Engineer: The target is the YagA protein from Enterobacterales: MKVLTFKNDTVSVGDVFVSSWGYEQTNVTFYQVLSVHGKKTVTVREIRANSEYTDSMVGFKTPVLNDFTGECFKRQIKDFGDELAIKIEDFETAYKTLPEEKHRFSSYY

The starting antibody Fv, numbered sequentially along each chain, is: VH: QVQLVQSGAEVKKPGASVKVSCKASGYPFTPHFIEWVRQAPRQGLEWMGEIFAQSGFTRLNQKFKDRVTMTRDTSTSTVYMELSSLRSEDTAVYYCARSRTSGEFDYWGQGTLVTVSS VL: DIVMTQTPLSLSVTPGQPASISCRSSQSLQLSVNYNLLYWYLHKPGQPPQLLIYEATKRYSGVPDRFSGSGSGTDFTLKISRVEAEDVGVYYCMQIISSPYTFGGGTKVEIK

In silico complex, binder last:
Amino acid sequence: MKVLTFKNDTVSVGDVFVSSWGYEQTNVTFYQVLSVHGKKTVTVREIRANSEYTDSMVGFKTPVLNDFTGECFKRQIKDFGDELAIKIEDFETAYKTLPEEKHRFSSYY
Amino acid sequence: QVQLVQSGAEVKKPGASVKVSCKASGYPFTPHFIEWVRQAPRQGLEWMGEIFAQSGFTRLNQKFKDRVTMTRDTSTSTVYMELSSLRSEDTAVYYCARSRTSGEFDYWGQGTLVTVSS
Amino acid sequence: DIVMTQTPLSLSVTPGQPASISCRSSQSLQLSVNYNLLYWYLHKPGQPPQLLIYEATKRYSGVPDRFSGSGSGTDFTLKISRVEAEDVGVYYCMQIISSPYTFGGGTKVEIK
Repeated sequence: MKVLTFKNDTVSVGDVFVSSWGYEQTNVTFYQVLSVHGKKTVTVREIRANSEYTDSMVGFKTPVLNDFTGECFKRQIKDFGDELAIKIEDFETAYKTLPEEKHRFSSYY
Repeated sequence: QVQLVQSGAEVKKPGASVKVSCKASGYPFTPHFIEWVRQAPRQGLEWMGEIFAQSGFTRLNQKFKDRVTMTRDTSTSTVYMELSSLRSEDTAVYYCARSRTSGEFDYWGQGTLVTVSS
Repeated sequence: DIVMTQTPLSLSVTPGQPASISCRSSQSLQLSVNYNLLYWYLHKPGQPPQLLIYEATKRYSGVPDRFSGSGSGTDFTLKISRVEAEDVGVYYCMQIISSPYTFGGGTKVEIK
């Protein structure tokens, strides 16, 4: 089975999830689906991002598909109706995004 | 089923403060910003600032600098905007809106009318 | 602050006819090729604003295909191919490339 089906969306191999997290900065991290399992489980792995700056410490990130880093891991998809999410850590939740969408980030100096 | 439900209309005197709430439901609250936008009578839309739900980090329109405070409560998925030292020109409808990290304000609250009159 | 200038200030359109709204910014909104941080909203009477177009050209989910956005850099256009009664309201462009985020002054569309 290559596609997981939810109320208003699906998840396939290659789909991207994005998290935004951090203290006084917004870090943006992308995860790509490597495989799907059962009804709502995915194996994901972090991918690298391109950064485009609008000023010296803020900008937008986009995912670099298939540019994997770190280890893969399994997560269950939570269906919120209009959005699909996976919990990465207690402080970090990722939601499904299109790979061409750009996401705001900020960093400290 | 994304919903942003705001607190009710308020009538205030000049010099007072107002605190508007915005309760979010139907989406993963923490990875998104909540924006605050107002519209004075017969005027356009004006961005007041934003709060990142996970951390409480804010970015504020400098026009409002020391008069605006934004906070959130992740346990109730609620954000708050407090505007102090109210003036008559602060009479407006105040909206909260969710933004995705890609920047679009895709879901809006119903608006809260704040009337400031002596 | 980035100033967003919309023209015309108002439009009176016969139902079924096209409408075109211009938005010009005081600075480029282009982040990269084919990527502009420009958004269009419709504010209907008695309702909150609603998103129509994001990233200058992309229709938001559920928005009819009679709406289209185009342009880049400092010049952007929203087109309605055939105006319907439900399209009445005030249209706003918005930029997010620089804080504070700013809206255009609005374009009122009404049926004549």

Analyst: All structures and binding effects discussed here are computed predictions, not measurements.

Engineer: Judge the heavy p.Pro31Thr/p.Arg98Tyr variant: does binding drop?

Analyst: Yes, predicted binding drops sharply, so the start remains our baseline. Heavy Pro31 in CDR-H1 rests on target Thr93 and Tyr95, and heavy Arg98 in CDR-H3 forms a salt bridge with target Glu83. Tyrosine cannot supply that charge, but the variant cannot be placed reliably, and neither mutation can be blamed alone.

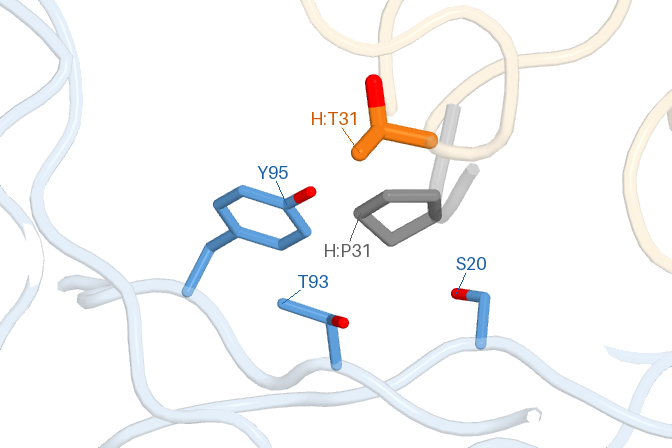
Heavy p.Pro31Thr, with the old side chain gray, the new one orange, and target Ser20, Thr93 and Tyr95 blue. In every panel, a dashed line is a polar contact in that particular model; some don't hold up in repeat predictions, and the text doesn't count them.

Engineer: Does heavy p.Gln54Asp bind less well than the baseline?

Analyst: Yes, less well in the prediction, so it is dropped. This CDR-H2 glutamine hydrogen-bonds to the backbone of target Gly22. Aspartate only grazes that area, perhaps because its charged side chain cannot donate a hydrogen bond.

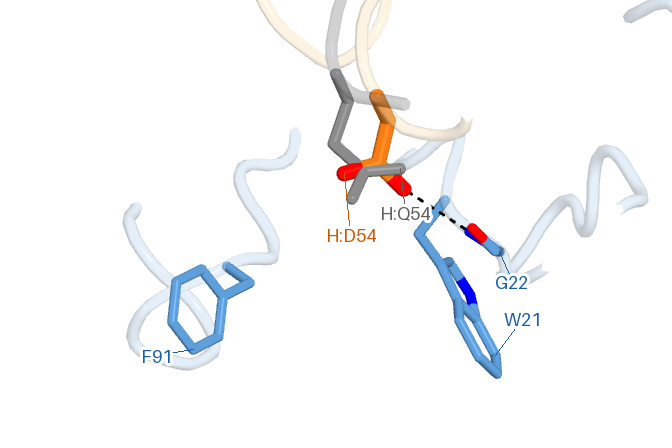
Heavy p.Gln54Asp beside target Trp21, Gly22 and Phe91.

Engineer: Estimate whether heavy p.Ser102Thr/light p.Ile97Trp improves, impairs or maintains binding.

Analyst: It is predicted to improve binding greatly, and becomes the baseline. Both old residues, in CDR-H3 and CDR-L3, only skim the target. Now heavy Thr102 sits against target Glu101 and His103, and light Trp97 against target Thr54. The added bulk plausibly fills gaps, though the contributions cannot be separated.

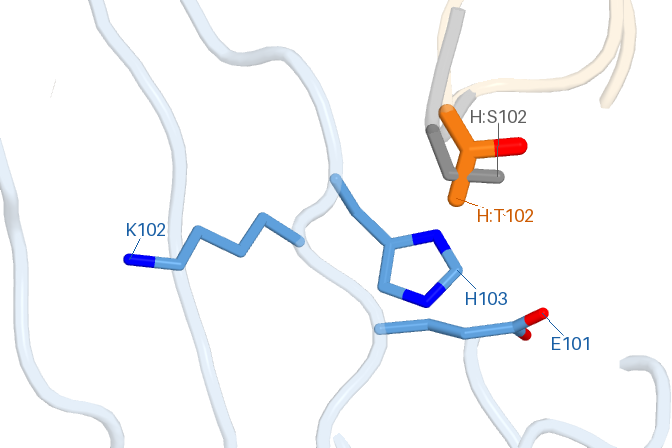
Heavy p.Ser102Thr beside target Glu101, Lys102 and His103.

Engineer: What verdict would you give light p.Leu31Val?

Analyst: Unfavourable; predicted binding goes down, and leucine stays. From CDR-L1 it lies against target Glu52 and Phe60, which the shorter valine seems hardly able to reach. Light Ile96 also loses target Phe60, although light Tyr35 picks it up.

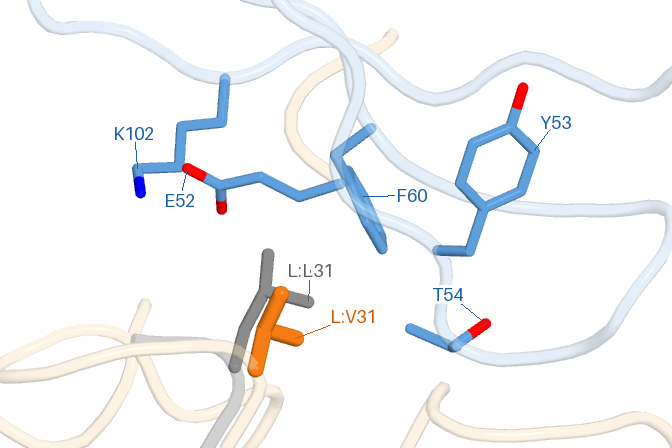
Light p.Leu31Val near target Glu52, Thr54 and Phe60.

Engineer: Heavy p.Gln54Asn: good idea or bad idea?

Analyst: Neither, really. Modelled binding holds steady, and the baseline stands. Like glutamine, asparagine contacts target Trp21 and bonds to the Gly22 backbone, and it adds a bond to the Phe91 backbone. Alongside the aspartate result, this suggests a neutral amide matters more than length.

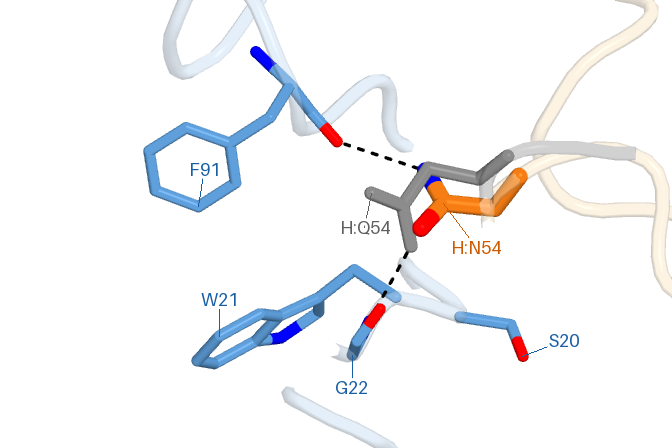
Heavy p.Gln54Asn near target Trp21, Gly22 and Phe91.

Engineer: Is heavy p.Phe52Leu a gain or a loss, in your view?

Analyst: A predicted gain, and it is carried forward. Leucine keeps the ring's contacts with target Ser20 and Trp21 but gives up Thr26. Nearby, heavy Ser55 gains a bond to the target Gly22 backbone, and heavy Phe57 reaches target Tyr23 and Gln25. A smaller hydrophobic residue may let CDR-H2 settle better, outweighing contacts lost elsewhere with target Asp82.

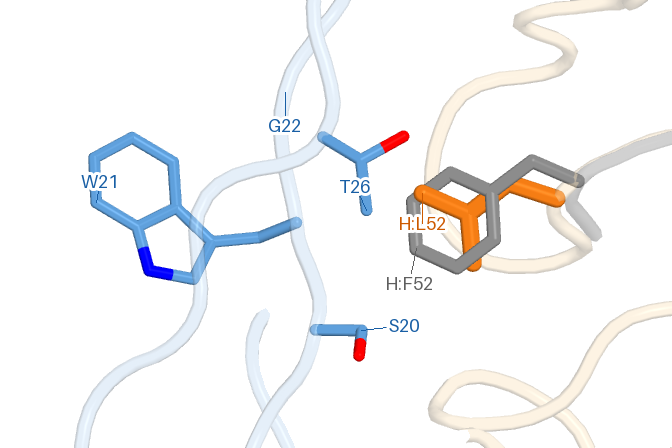
Heavy p.Phe52Leu with target Ser20, Trp21 and Thr26.

Engineer: Judge heavy p.Phe33Ala: does binding drop?

Analyst: Yes, computed binding drops, so phenylalanine stays. Its CDR-H1 ring lies against target Arg104, which alanine scarcely reaches, and heavy Leu52 also loses target Ser20 and Trp21. The ring probably offers arginine a broad surface while supporting the neighbouring loop.

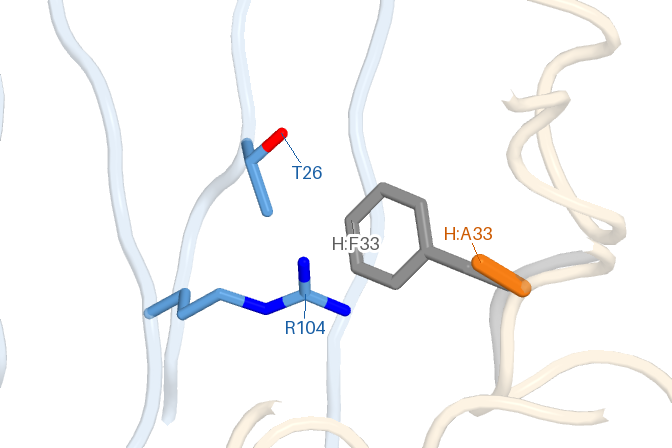
Heavy p.Phe33Ala with target Thr26 and Arg104.

Engineer: Does light p.Ile96Leu bind less well than the baseline?

Analyst: No, about as well by prediction, and it is not adopted. This CDR-L3 isoleucine rests on target Phe60, whereas leucine only brushes Phe60 and Arg104. That particular contact appears dispensable.

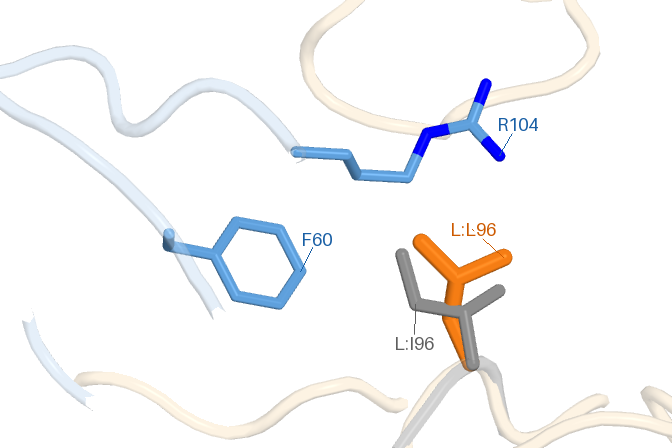
Light p.Ile96Leu beside target Phe60 and Arg104.

Engineer: Estimate whether heavy p.Arg59Glu improves, impairs or maintains binding.

Analyst: It is expected to maintain it, leaving the baseline unchanged. The CDR-H2 arginine hydrogen-bonds to target Thr26. Glutamate instead bonds to and leans on target Tyr108, which heavy Phe57 now meets too. Trading partners may explain why the charge reversal is tolerated.

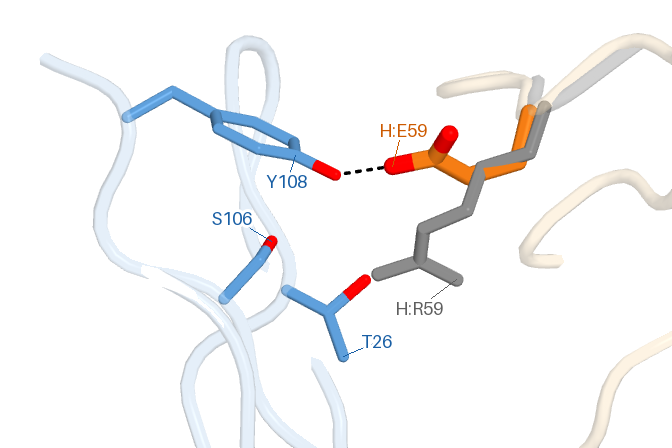
Heavy p.Arg59Glu near target Thr26, Ser106 and Tyr108.

Engineer: What is your verdict on heavy p.Pro28Asp/p.Gly103Gln?

Analyst: Very unfavourable; predicted binding falls steeply, and neither is kept. Heavy Pro28 in CDR-H1 fits against target Phe80, Glu83 and Ala85; aspartate keeps Phe80 but trades the others for Thr93. In CDR-H3, glutamine presses on target Arg104 where glycine left room, and Arg104 loses its salt bridges to heavy Glu35 and Glu50 and its contact with heavy Phe33. Crowding there is a plausible cause, but so is placing an acid near target Glu83.

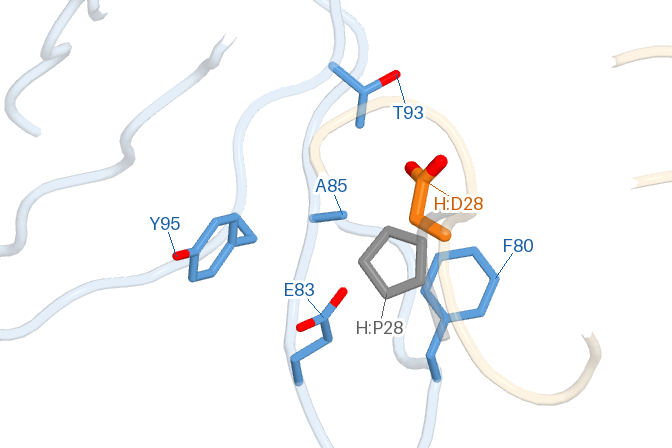
Heavy p.Pro28Asp with target Phe80, Glu83, Ala85 and Thr93.

Engineer: Heavy p.Phe57Ser: good or bad for binding?

Analyst: Neither; predicted binding holds steady, and the baseline keeps phenylalanine. The CDR-H2 ring covers target loop residues Tyr23, Glu24 and Gln25, which serine merely skims. The contacts do not explain why that loss costs so little.

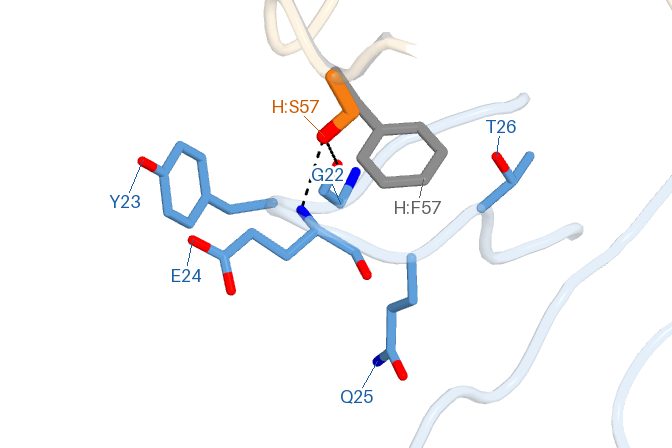
Heavy p.Phe57Ser beside target Tyr23, Glu24 and Gln25.

Engineer: Would you call heavy p.Leu52Thr/light p.Tyr35Asp a gain or a loss?

Analyst: A large predicted loss, so both are discarded. Threonine, smaller and more polar, gives up leucine's packing against target Ser20 and Trp21. In CDR-L1, aspartate contacts target Lys102 as tyrosine did. Elsewhere, heavy Ser55 and Phe57 lose target Tyr23, and heavy Arg100 loses its salt bridge to target Glu101. A loosened CDR-H2 could be responsible, but the light mutation may contribute.

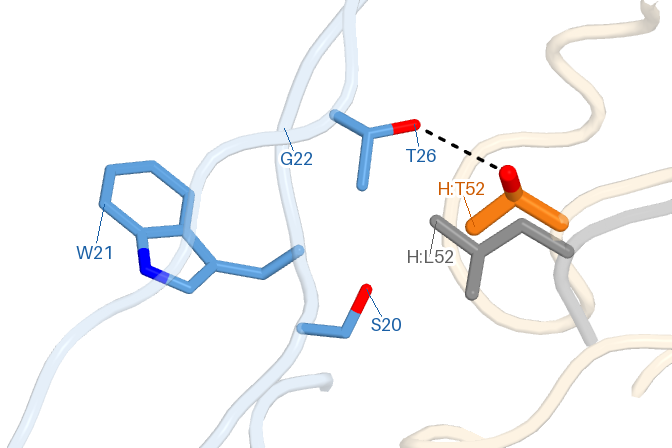
Heavy p.Leu52Thr near target Ser20, Trp21 and Thr26.

Engineer: Judge heavy p.Pro31Ala: does binding drop?

Analyst: No, predicted binding climbs, making this the baseline. Alanine keeps proline's contacts with target Thr93 and Tyr95, while neighbouring heavy His32 gains packing against target Glu83. Removing proline's backbone constraint may let CDR-H1 fit more closely.

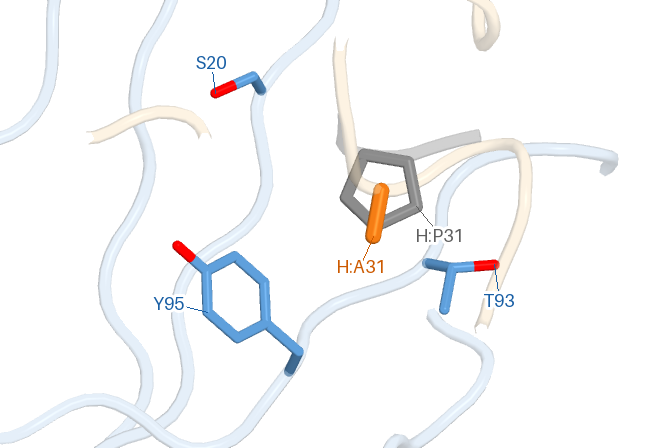
Heavy p.Pro31Ala with target Ser20, Thr93 and Tyr95.

Engineer: Does heavy p.Ala31Tyr bind less well than that baseline?

Analyst: Yes, far less well as modelled, so alanine stays. Tyrosine still meets target Thr93 and Tyr95, but heavy Pro28 loses target Ala85, and the hydrogen bonds from heavy Thr30 to target Thr93 and from heavy Gln54 to target Gly22 disappear. The large ring probably pushes its neighbours out of place.

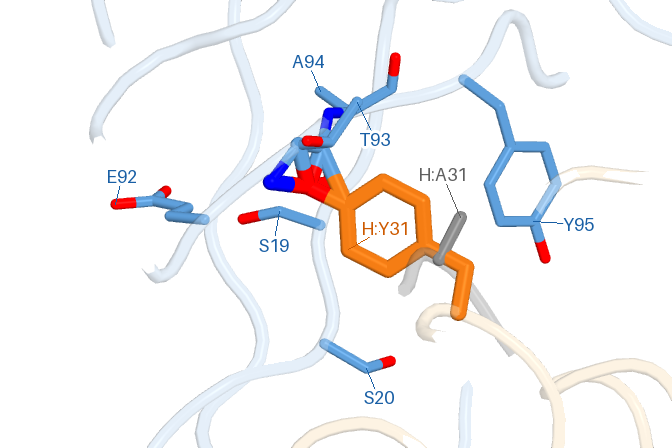
Heavy p.Ala31Tyr among target Ser20, Glu92, Thr93 and Tyr95.

Engineer: Estimate the effect of heavy p.Ser99Gly/light p.Trp97Arg on binding.

Analyst: It is expected to maintain binding, and neither mutation is carried forward. Glycine removes the CDR-H3 serine's hydrogen bond to target Arg104. Light Arg97 lies against target Thr54 as tryptophan did, bonding to the target's backbone where tryptophan bonded through its own. Both changes may be mild, or they may offset each other.

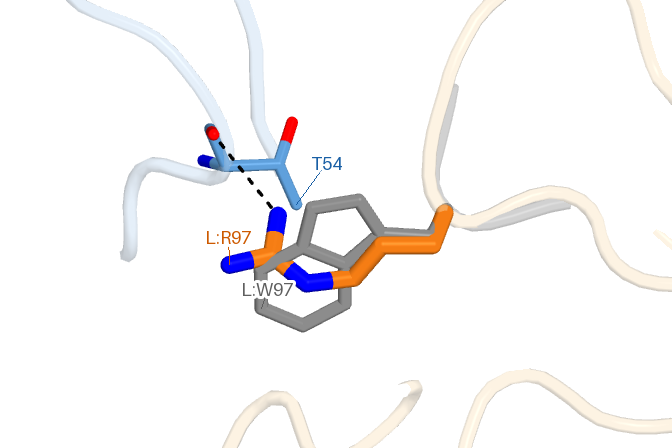
Light p.Trp97Arg beside target Thr54.

Engineer: What verdict would you give heavy p.Ser99Trp?

Analyst: Strongly unfavourable; computed binding plunges, and serine stays. Tryptophan replaces the hydrogen bond to target Arg104 with packing, and Arg104 loses its salt bridge to heavy Glu35 and its contact with heavy Phe33, while ending up near the like-charged heavy Arg59. Since the glycine-containing variant is tolerated, bulk seems a likelier cause than the missing bond.

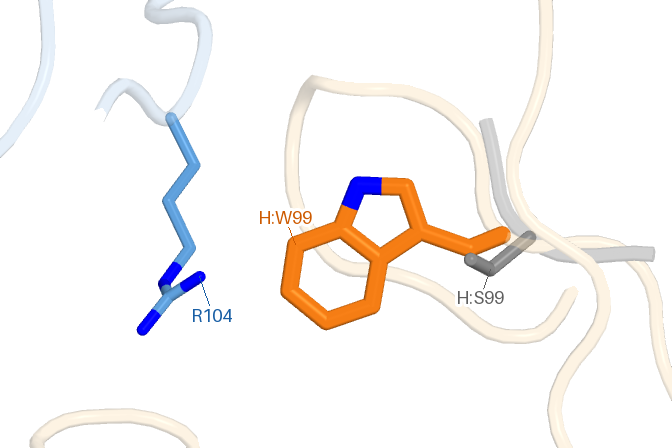
Heavy p.Ser99Trp beside target Arg104.

Engineer: Heavy p.Tyr27Leu: good idea or bad idea?

Analyst: Neither, really. Predicted binding is flat, and the baseline stands. Either residue at this CDR-H1 position only grazes target Phe80 and Glu83, so little seems at stake. Heavy Phe33 gains contact with target Thr26 without evident benefit.

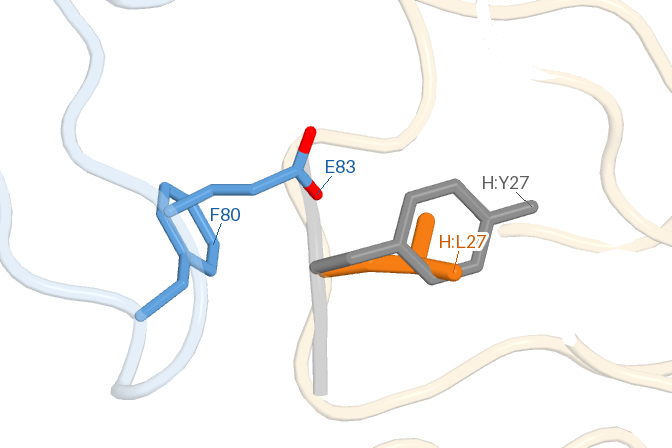
Heavy p.Tyr27Leu near target Phe80 and Glu83.

Engineer: Which design comes out best overall?

Analyst: The one carrying heavy p.Pro31Ala/p.Phe52Leu/p.Ser102Thr and light p.Ile97Trp. It has a confidently modelled interface and is predicted to bind far better than the start: VH: QVQLVQSGAEVKKPGASVKVSCKASGYPFTAHFIEWVRQAPRQGLEWMGEILAQSGFTRLNQKFKDRVTMTRDTSTSTVYMELSSLRSEDTAVYYCARSRTTGEFDYWGQGTLVTVSS VL: DIVMTQTPLSLSVTPGQPASISCRSSQSLQLSVNYNLLYWYLHKPGQPPQLLIYEATKRYSGVPDRFSGSGSGTDFTLKISRVEAEDVGVYYCMQIWSSPYTFGGGTKVEIK

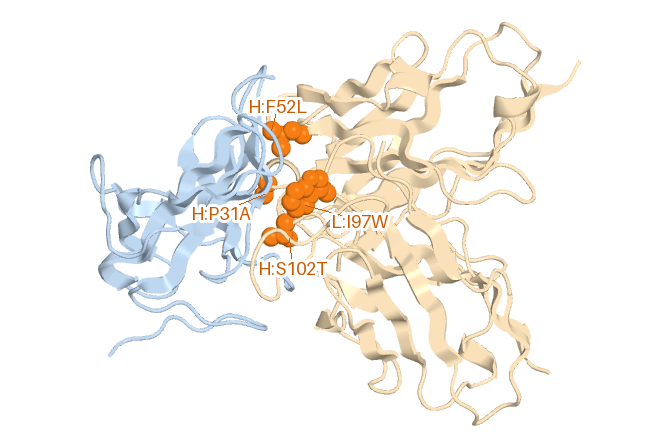
The whole final complex, with the target pale blue, the binder pale orange and the side chains that differ from the start as orange spheres.

Engineer: What does this target want from a binder?

Analyst: The predictions favour an acidic, uncrowded site for target Arg104, with salt bridges from heavy Glu35 and Glu50, an aromatic ring at heavy 33, and small residues at heavy 99 and possibly 103. The best design also pairs heavy Arg98 and Arg100 with target Glu83 and Glu101, though no variant isolates those charges.

Around that centre, they favour a small residue at heavy 31 against target Thr93 and Tyr95, a medium hydrophobic one at heavy 52 against target Ser20 and Trp21, a neutral amide at heavy 54 for the target Gly22 backbone, and leucine's reach at light 31 toward target Phe60. Heavy Thr102 and light Trp97 are favoured as a pair. Heavy 27, 57 and 59 and light 96 tolerate the substitutions tried.

What they disfavour is bulk at heavy 31 or 99, aspartate at heavy 54, and trimming heavy Phe33 or light Leu31.